The surface that the binder covers on its target, a Wzt C-terminal domain-containing protein from Actinomycetota, is an exposed beta-strand edge together with the strands and loops beside it. Leucine, tyrosine and methionine side chains line this edge, and charged and polar residues lie around it.

The target sequence is: MQATLLLSDSAEVHNGRLYLMGGGLTWIWANFPTPMSVAGLFNLEHSELGRELQVSIRIFQEDGSPALGTDAGGNTFEYGFSDTITTPSNDVTYDAELDFVWSAKWFGLNLAPGVYQMCLISEETGETVGHQHFTAYASNN

The starting design is an 88-residue minibinder: SELKLIRQYIFANDTHIVTLDFVNDGIFVNVGPPDEEYEKIKDLLIDVLWEVIELDLGEHTEENIQKVFKMFKDVLDKQGIKYVGVIN

All structures and outcomes described here are computed, and none comes from a binding experiment.

In the starting model, the binder's third strand runs along the target's edge, with binder Asp25, Ile27 and Val29 making backbone hydrogen bonds to the target stretch from Leu18 to Gly22. The binder's first helix lies alongside, over target Tyr19 and Met21. Each candidate carries one or more substitutions in the binder and is compared with the incumbent, the best design so far, from which it is made.

The first candidate has arginine in place of Pro34, and predicted affinity increases greatly. Proline at this loop position simply rests against target Trp27. Arginine keeps that contact, hydrogen-bonds to the Trp27 backbone, packs against target Leu25 and forms a salt bridge with target Asp9. Binder Lys42 gives up its own salt bridge to Asp9, while binder Val31 and Tyr38 gain packing against target Met21 and Asp9, respectively. Arginine probably suits the site because it offers both a long stem for packing and a charged tip for hydrogen bonding. This candidate becomes the incumbent.

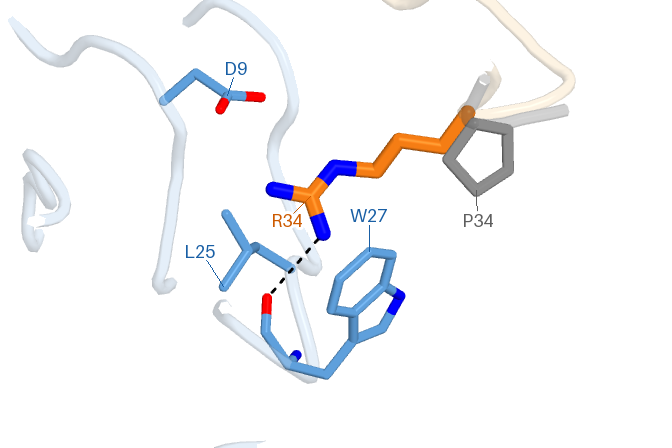
Arginine in place of Pro34, with the old side chain in gray, the new one in orange, and target Asp9, Leu25 and Trp27 in blue. These views use one predicted model apiece and draw its polar contacts as dashes; the text counts only contacts that most of the models share.

With glycine in place of Leu49, predicted binding is sharply reduced. The leucine projects from the first helix onto target Tyr19 and Met21, and without it the binder cannot be placed reliably on the target. Glycine has no side chain to cover these residues and also tends to destabilize helices, so both effects may contribute. Leu49 stays.

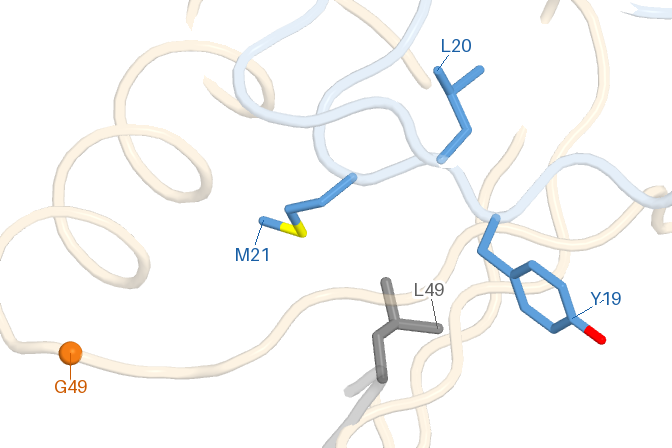
Glycine in place of Leu49, laid onto the earlier design's pose beside target Tyr19, Leu20 and Met21.

Proline in place of Glu39 leaves predicted binding essentially unchanged. Neither residue makes a lasting contact with the target from this position in the first helix. Proline often disrupts helices, but it may be tolerated here because it falls near the start of one. The incumbent keeps its glutamate.

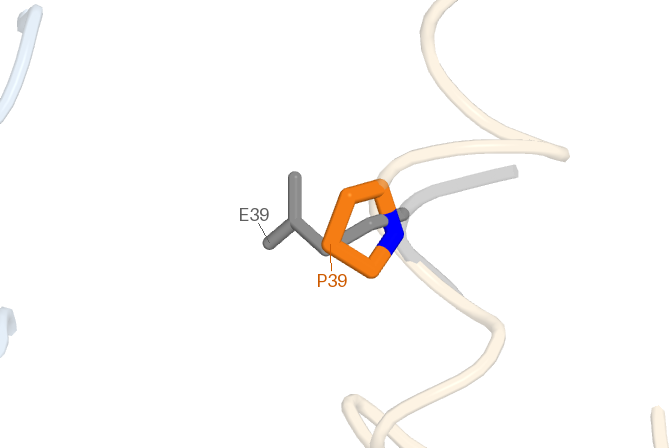
Proline in place of Glu39, with no target residue close enough to be drawn.

The next candidate combines isoleucine in place of Asn30 with tryptophan in place of Gly58, and predicted affinity decreases steeply. Asn30, on the third strand, touches target Gly22 and hydrogen-bonds to the backbone of target Gly23, while the loop backbone at Gly58 bonds to target Arg17. No dependable model of the new complex emerges. Isoleucine cannot make a side-chain hydrogen bond, and tryptophan may crowd or distort the loop, but their effects cannot be separated. Both are dropped.

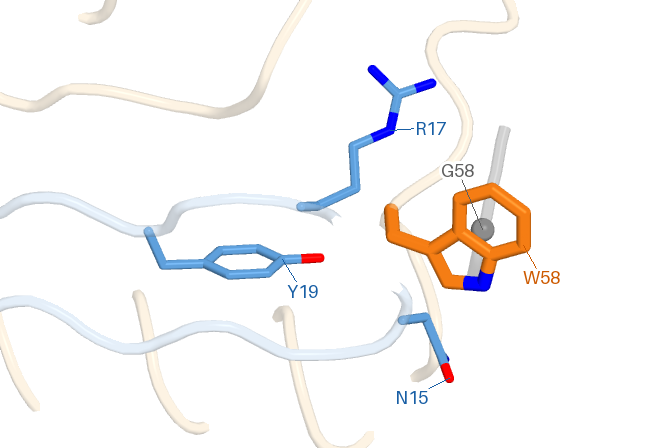
Tryptophan in place of Gly58, near target Asn15, Arg17 and Tyr19.

Serine in place of Glu2 improves predicted binding. Neither residue touches the target consistently from the binder's N-terminal loop, so the contacts do not explain the gain. One possibility is that removing a negative charge eases repulsion from the nearby target Asp99. Ser2 joins Arg34 in the incumbent.

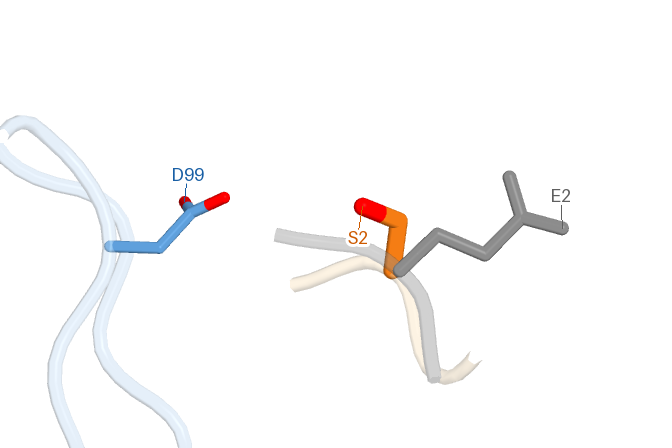
Serine in place of Glu2, shown with target Asp99.

One position along, histidine in place of Leu3 leaves predicted affinity about where it was. Both side chains lie against target Leu41, which suggests that this contact does not specifically require leucine. Elsewhere, binder Lys42 regains its salt bridge to target Asp9 but loses its packing against target Met21. With no net benefit, the substitution is not kept.

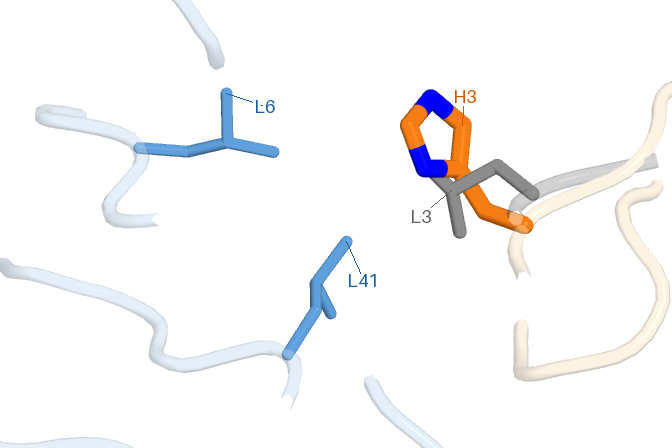
Histidine in place of Leu3, beside target Leu6 and Leu41.

When tyrosine in place of Phe28 is paired with isoleucine in place of Val52, predicted affinity increases. On the third strand, tyrosine covers target Leu18 and Leu20 just as phenylalanine does. On the first helix, valine only grazes target Tyr19, whereas isoleucine, one carbon larger, packs against it. That fuller contact is a plausible source of the gain, although neither substitution is tested alone and so neither can be given the credit. Both pass into the new incumbent.

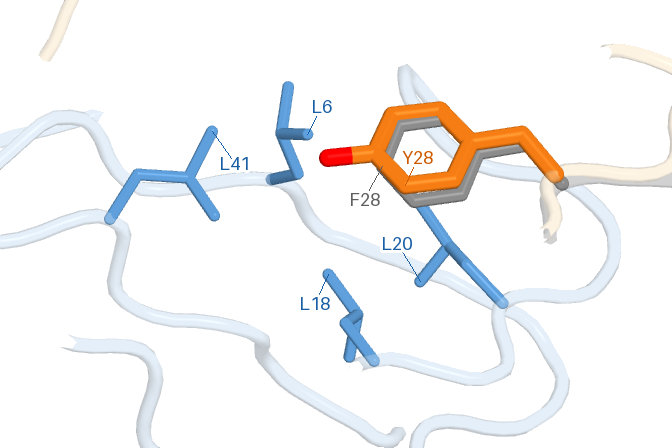
Tyrosine in place of Phe28, among target Leu6, Leu18, Leu20 and Leu41.

Histidine in place of Trp50 reduces predicted binding. The tryptophan, on the first helix, lays its broad ring against target Glu12, and histidine exchanges that packing for a hydrogen bond to the same residue. An exposed hydrogen bond must compete with water, so it may be worth less than the surface the larger ring covers. The incumbent retains Trp50.

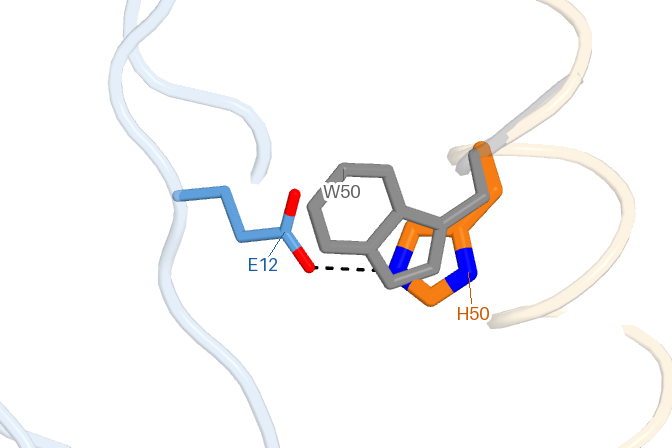
Histidine in place of Trp50, next to target Glu12.

With alanine in place of Ile46, predicted affinity decreases. Isoleucine reaches from the first helix to target Ser10 and Met21, and alanine maintains neither contact. Binder Val31 also loses touch with Met21, and binder Arg34 loses its hydrogen bond to the backbone of target Trp27. These wider losses suggest that Ile46 helps seat the neighboring parts of the interface, and it is kept.

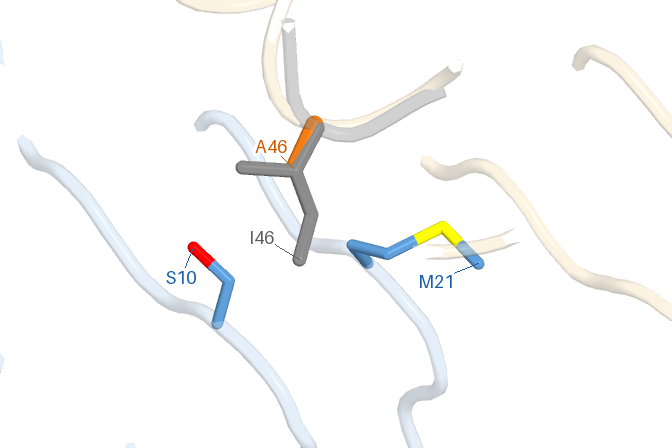
Alanine in place of Ile46, shown with target Ser10 and Met21.

A candidate with proline in place of Leu3 shows no appreciable change in predicted binding. Proline still meets target Leu41, although binder Ser1 loses its contact with that residue. Leucine, histidine and proline all perform similarly, so this loop position appears permissive. The incumbent stands.

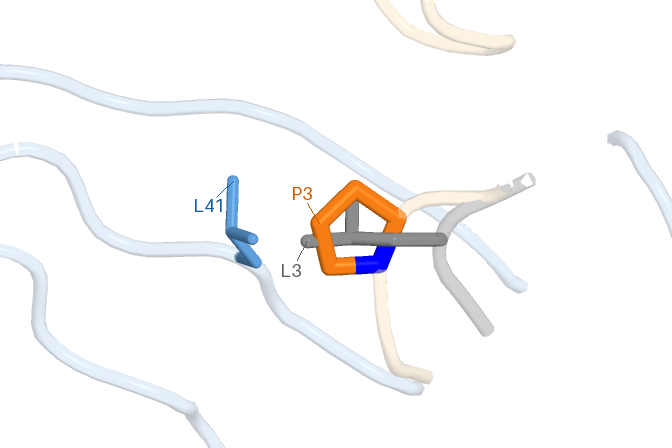
Proline in place of Leu3, beside target Leu41.

Valine in place of Tyr28 lowers predicted affinity. The aromatic ring spans target Leu18 and Leu20, but valine reaches only Leu20, and binder Asp25 also loses its packing against target Val101. Valine is generally well suited to beta strands, so the likelier problem is that it covers too little of this hydrophobic patch. Tyr28 remains.

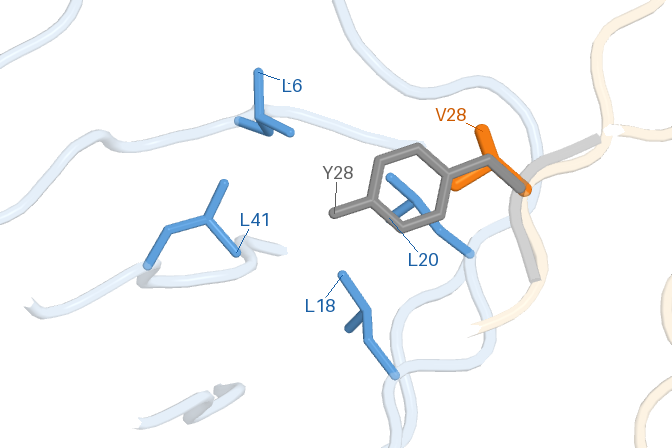
Valine in place of Tyr28, among target Leu6, Leu18, Leu20 and Leu41.

With lysine in place of Ile46, predicted binding is greatly reduced. Lysine keeps the contact with target Ser10 but not with Met21, and binder Val31 and Tyr38 come away from that methionine too. Binder Ser1 shifts its packing from target Leu41 to Asp99. The loss exceeds that seen with alanine, perhaps because lysine both gives up hydrophobic packing and brings a charge to a nonpolar site. The candidate is set aside.

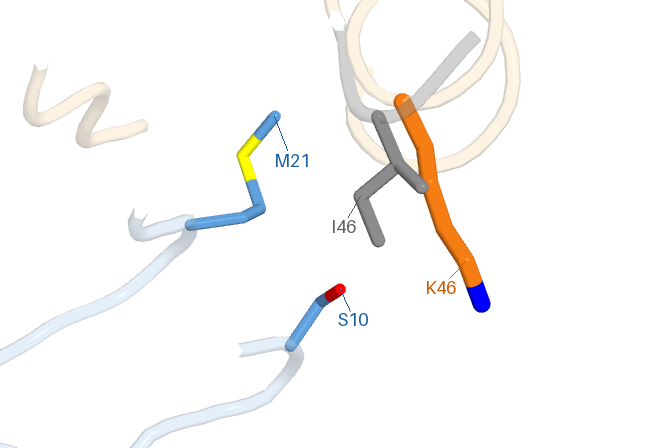
Lysine in place of Ile46, shown with target Ser10 and Met21.

Valine in place of Leu49 brings a decrease in predicted affinity. The shorter side chain still touches target Tyr19 but no longer reaches Met21. Binder Ser1, Asn30 and Val31 also lose packing against target Leu41, Gly22 and Met21, respectively. Taken with the larger loss for glycine, this suggests that the position needs enough hydrophobic reach to bridge Tyr19 and Met21. The leucine is retained.

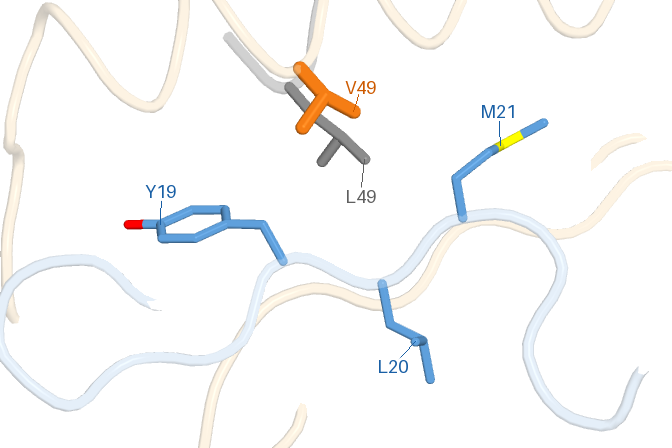
Valine in place of Leu49, near target Tyr19, Leu20 and Met21.

Another candidate carries tryptophan in place of both Ile53 and Gly58, and predicted binding is severely reduced. In the incumbent, Ile53 on the first helix sits against target His14 and Tyr19, while Gly58 only brushes target Arg17 and Tyr19. The candidate's placement is too uncertain for its contacts to be read, though crowding by the large rings is a reasonable guess. Tryptophan at position 58 is common to this candidate and the earlier one with Ile30, but its own effect is not isolated. Neither substitution is adopted.

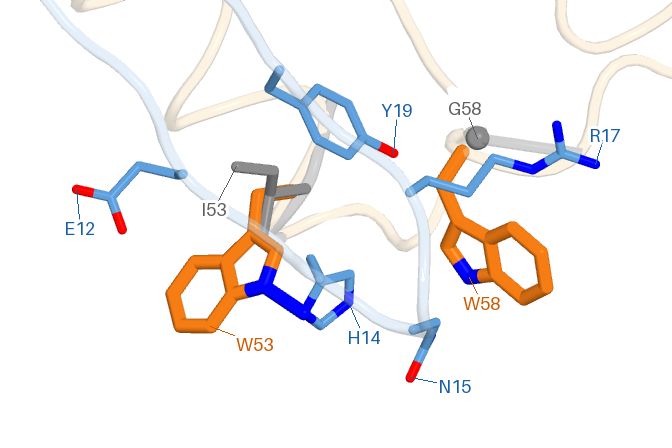
Tryptophan in place of Ile53 and of Gly58, with target Glu12, His14, Asn15, Arg17 and Tyr19.

For histidine in place of Glu59, predicted binding is effectively unchanged. The loop glutamate makes only glancing contact with target Arg17, whereas histidine packs against it. New hydrogen bonds also appear, from binder His60 and the backbone of binder Asn24 to Arg17, and from the backbone of binder Gly58 to target Tyr19. Added contacts need not raise predicted affinity, and here they may be offset by the cost of ordering a loop or displacing water. Glu59 stays.

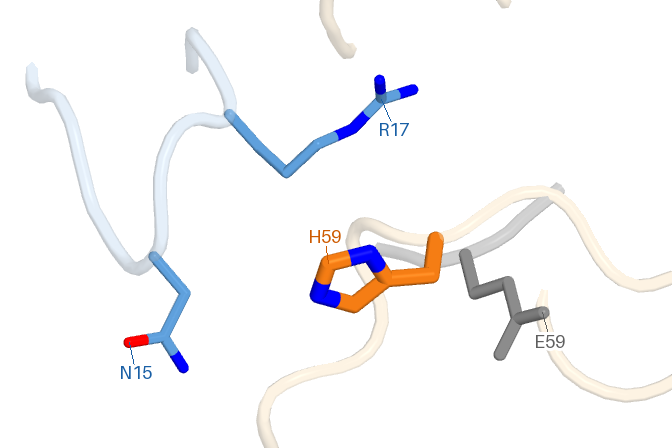
Histidine in place of Glu59, beside target Asn15 and Arg17.

Asparagine in place of Tyr38, together with lysine in place of Trp50, causes a large decrease in predicted affinity. Tyr38 hydrogen-bonds to target Asp9 and packs against Asp9 and Met21, and Trp50 covers target Glu12. Neither replacement on the first helix holds a steady contact. Binder Glu39 now lies close to the like-charged Asp9, binder Ile52 loses target Tyr19, and binder Ser1 loses target Leu41. The earlier histidine result suggests that losing Trp50 contributes, but the share due to Tyr38 is unknown. Both aromatic residues are kept.

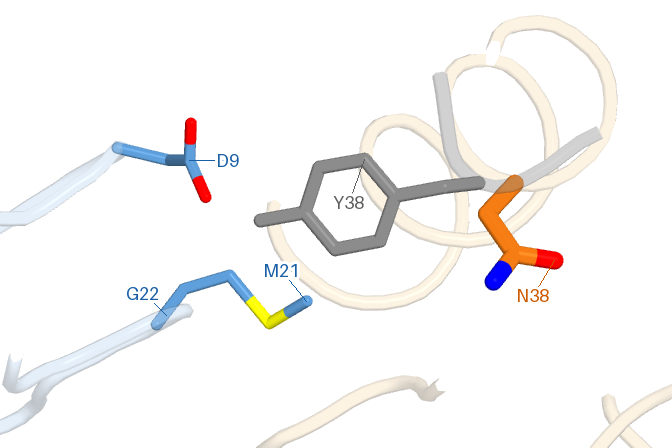
Asparagine in place of Tyr38, near target Asp9, Met21 and Gly22.

With arginine in place of Ile52, predicted binding is much reduced. Isoleucine rests against target Tyr19, while the arginine candidate yields no trustworthy arrangement of the two proteins. Since valine and isoleucine are both accommodated, this helix position seems to suit a compact nonpolar side chain better than a long charged one. The incumbent is unchanged.

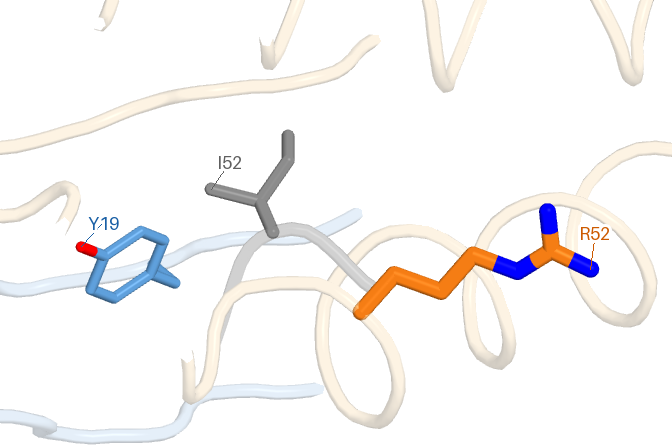
Arginine in place of Ile52, next to target Tyr19.

The best design overall carries serine in place of Glu2, tyrosine in place of Phe28, arginine in place of Pro34 and isoleucine in place of Val52. Its predicted binding is greatly improved over the start, and its interface is modelled with confidence.

Its sequence is: SSLKLIRQYIFANDTHIVTLDFVNDGIYVNVGPRDEEYEKIKDLLIDVLWEIIELDLGEHTEENIQKVFKMFKDVLDKQGIKYVGVIN

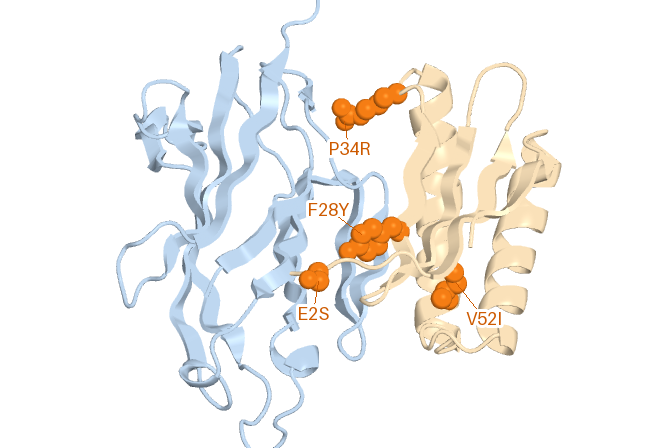
The whole final complex, with the target in pale blue, the binder in pale orange and the side chains that differ from the start as orange spheres.

Against this target, the predictions favor a binder that pairs a strand with the target backbone from Leu18 to Gly22 and covers the side chains on both faces of that edge. On one face, an aromatic residue at binder position 28 spans target Leu18 and Leu20. On the other, hydrophobic helix residues enclose target Tyr19 and Met21. The evidence is clearest for binder Ile46 and Leu49, with isoleucines at positions 52 and 53 extending the cover over Tyr19.

Around this core, the predictions favor arginine at binder position 34, where it reaches target Asp9, Leu25 and Trp27, and tryptophan at position 50 against target Glu12. Binder Tyr38 links target Asp9 and Met21, although its contribution is not tested alone. Serine is preferred to glutamate at binder position 2, while positions 3, 39 and 59 tolerate the substitutions tried. The changes to avoid in the binder are smaller side chains at positions 28, 46, 49 and 50, positive charges at 46 and 52 and, less certainly, bulky rings at 53 and 58 or the loss of Asn30.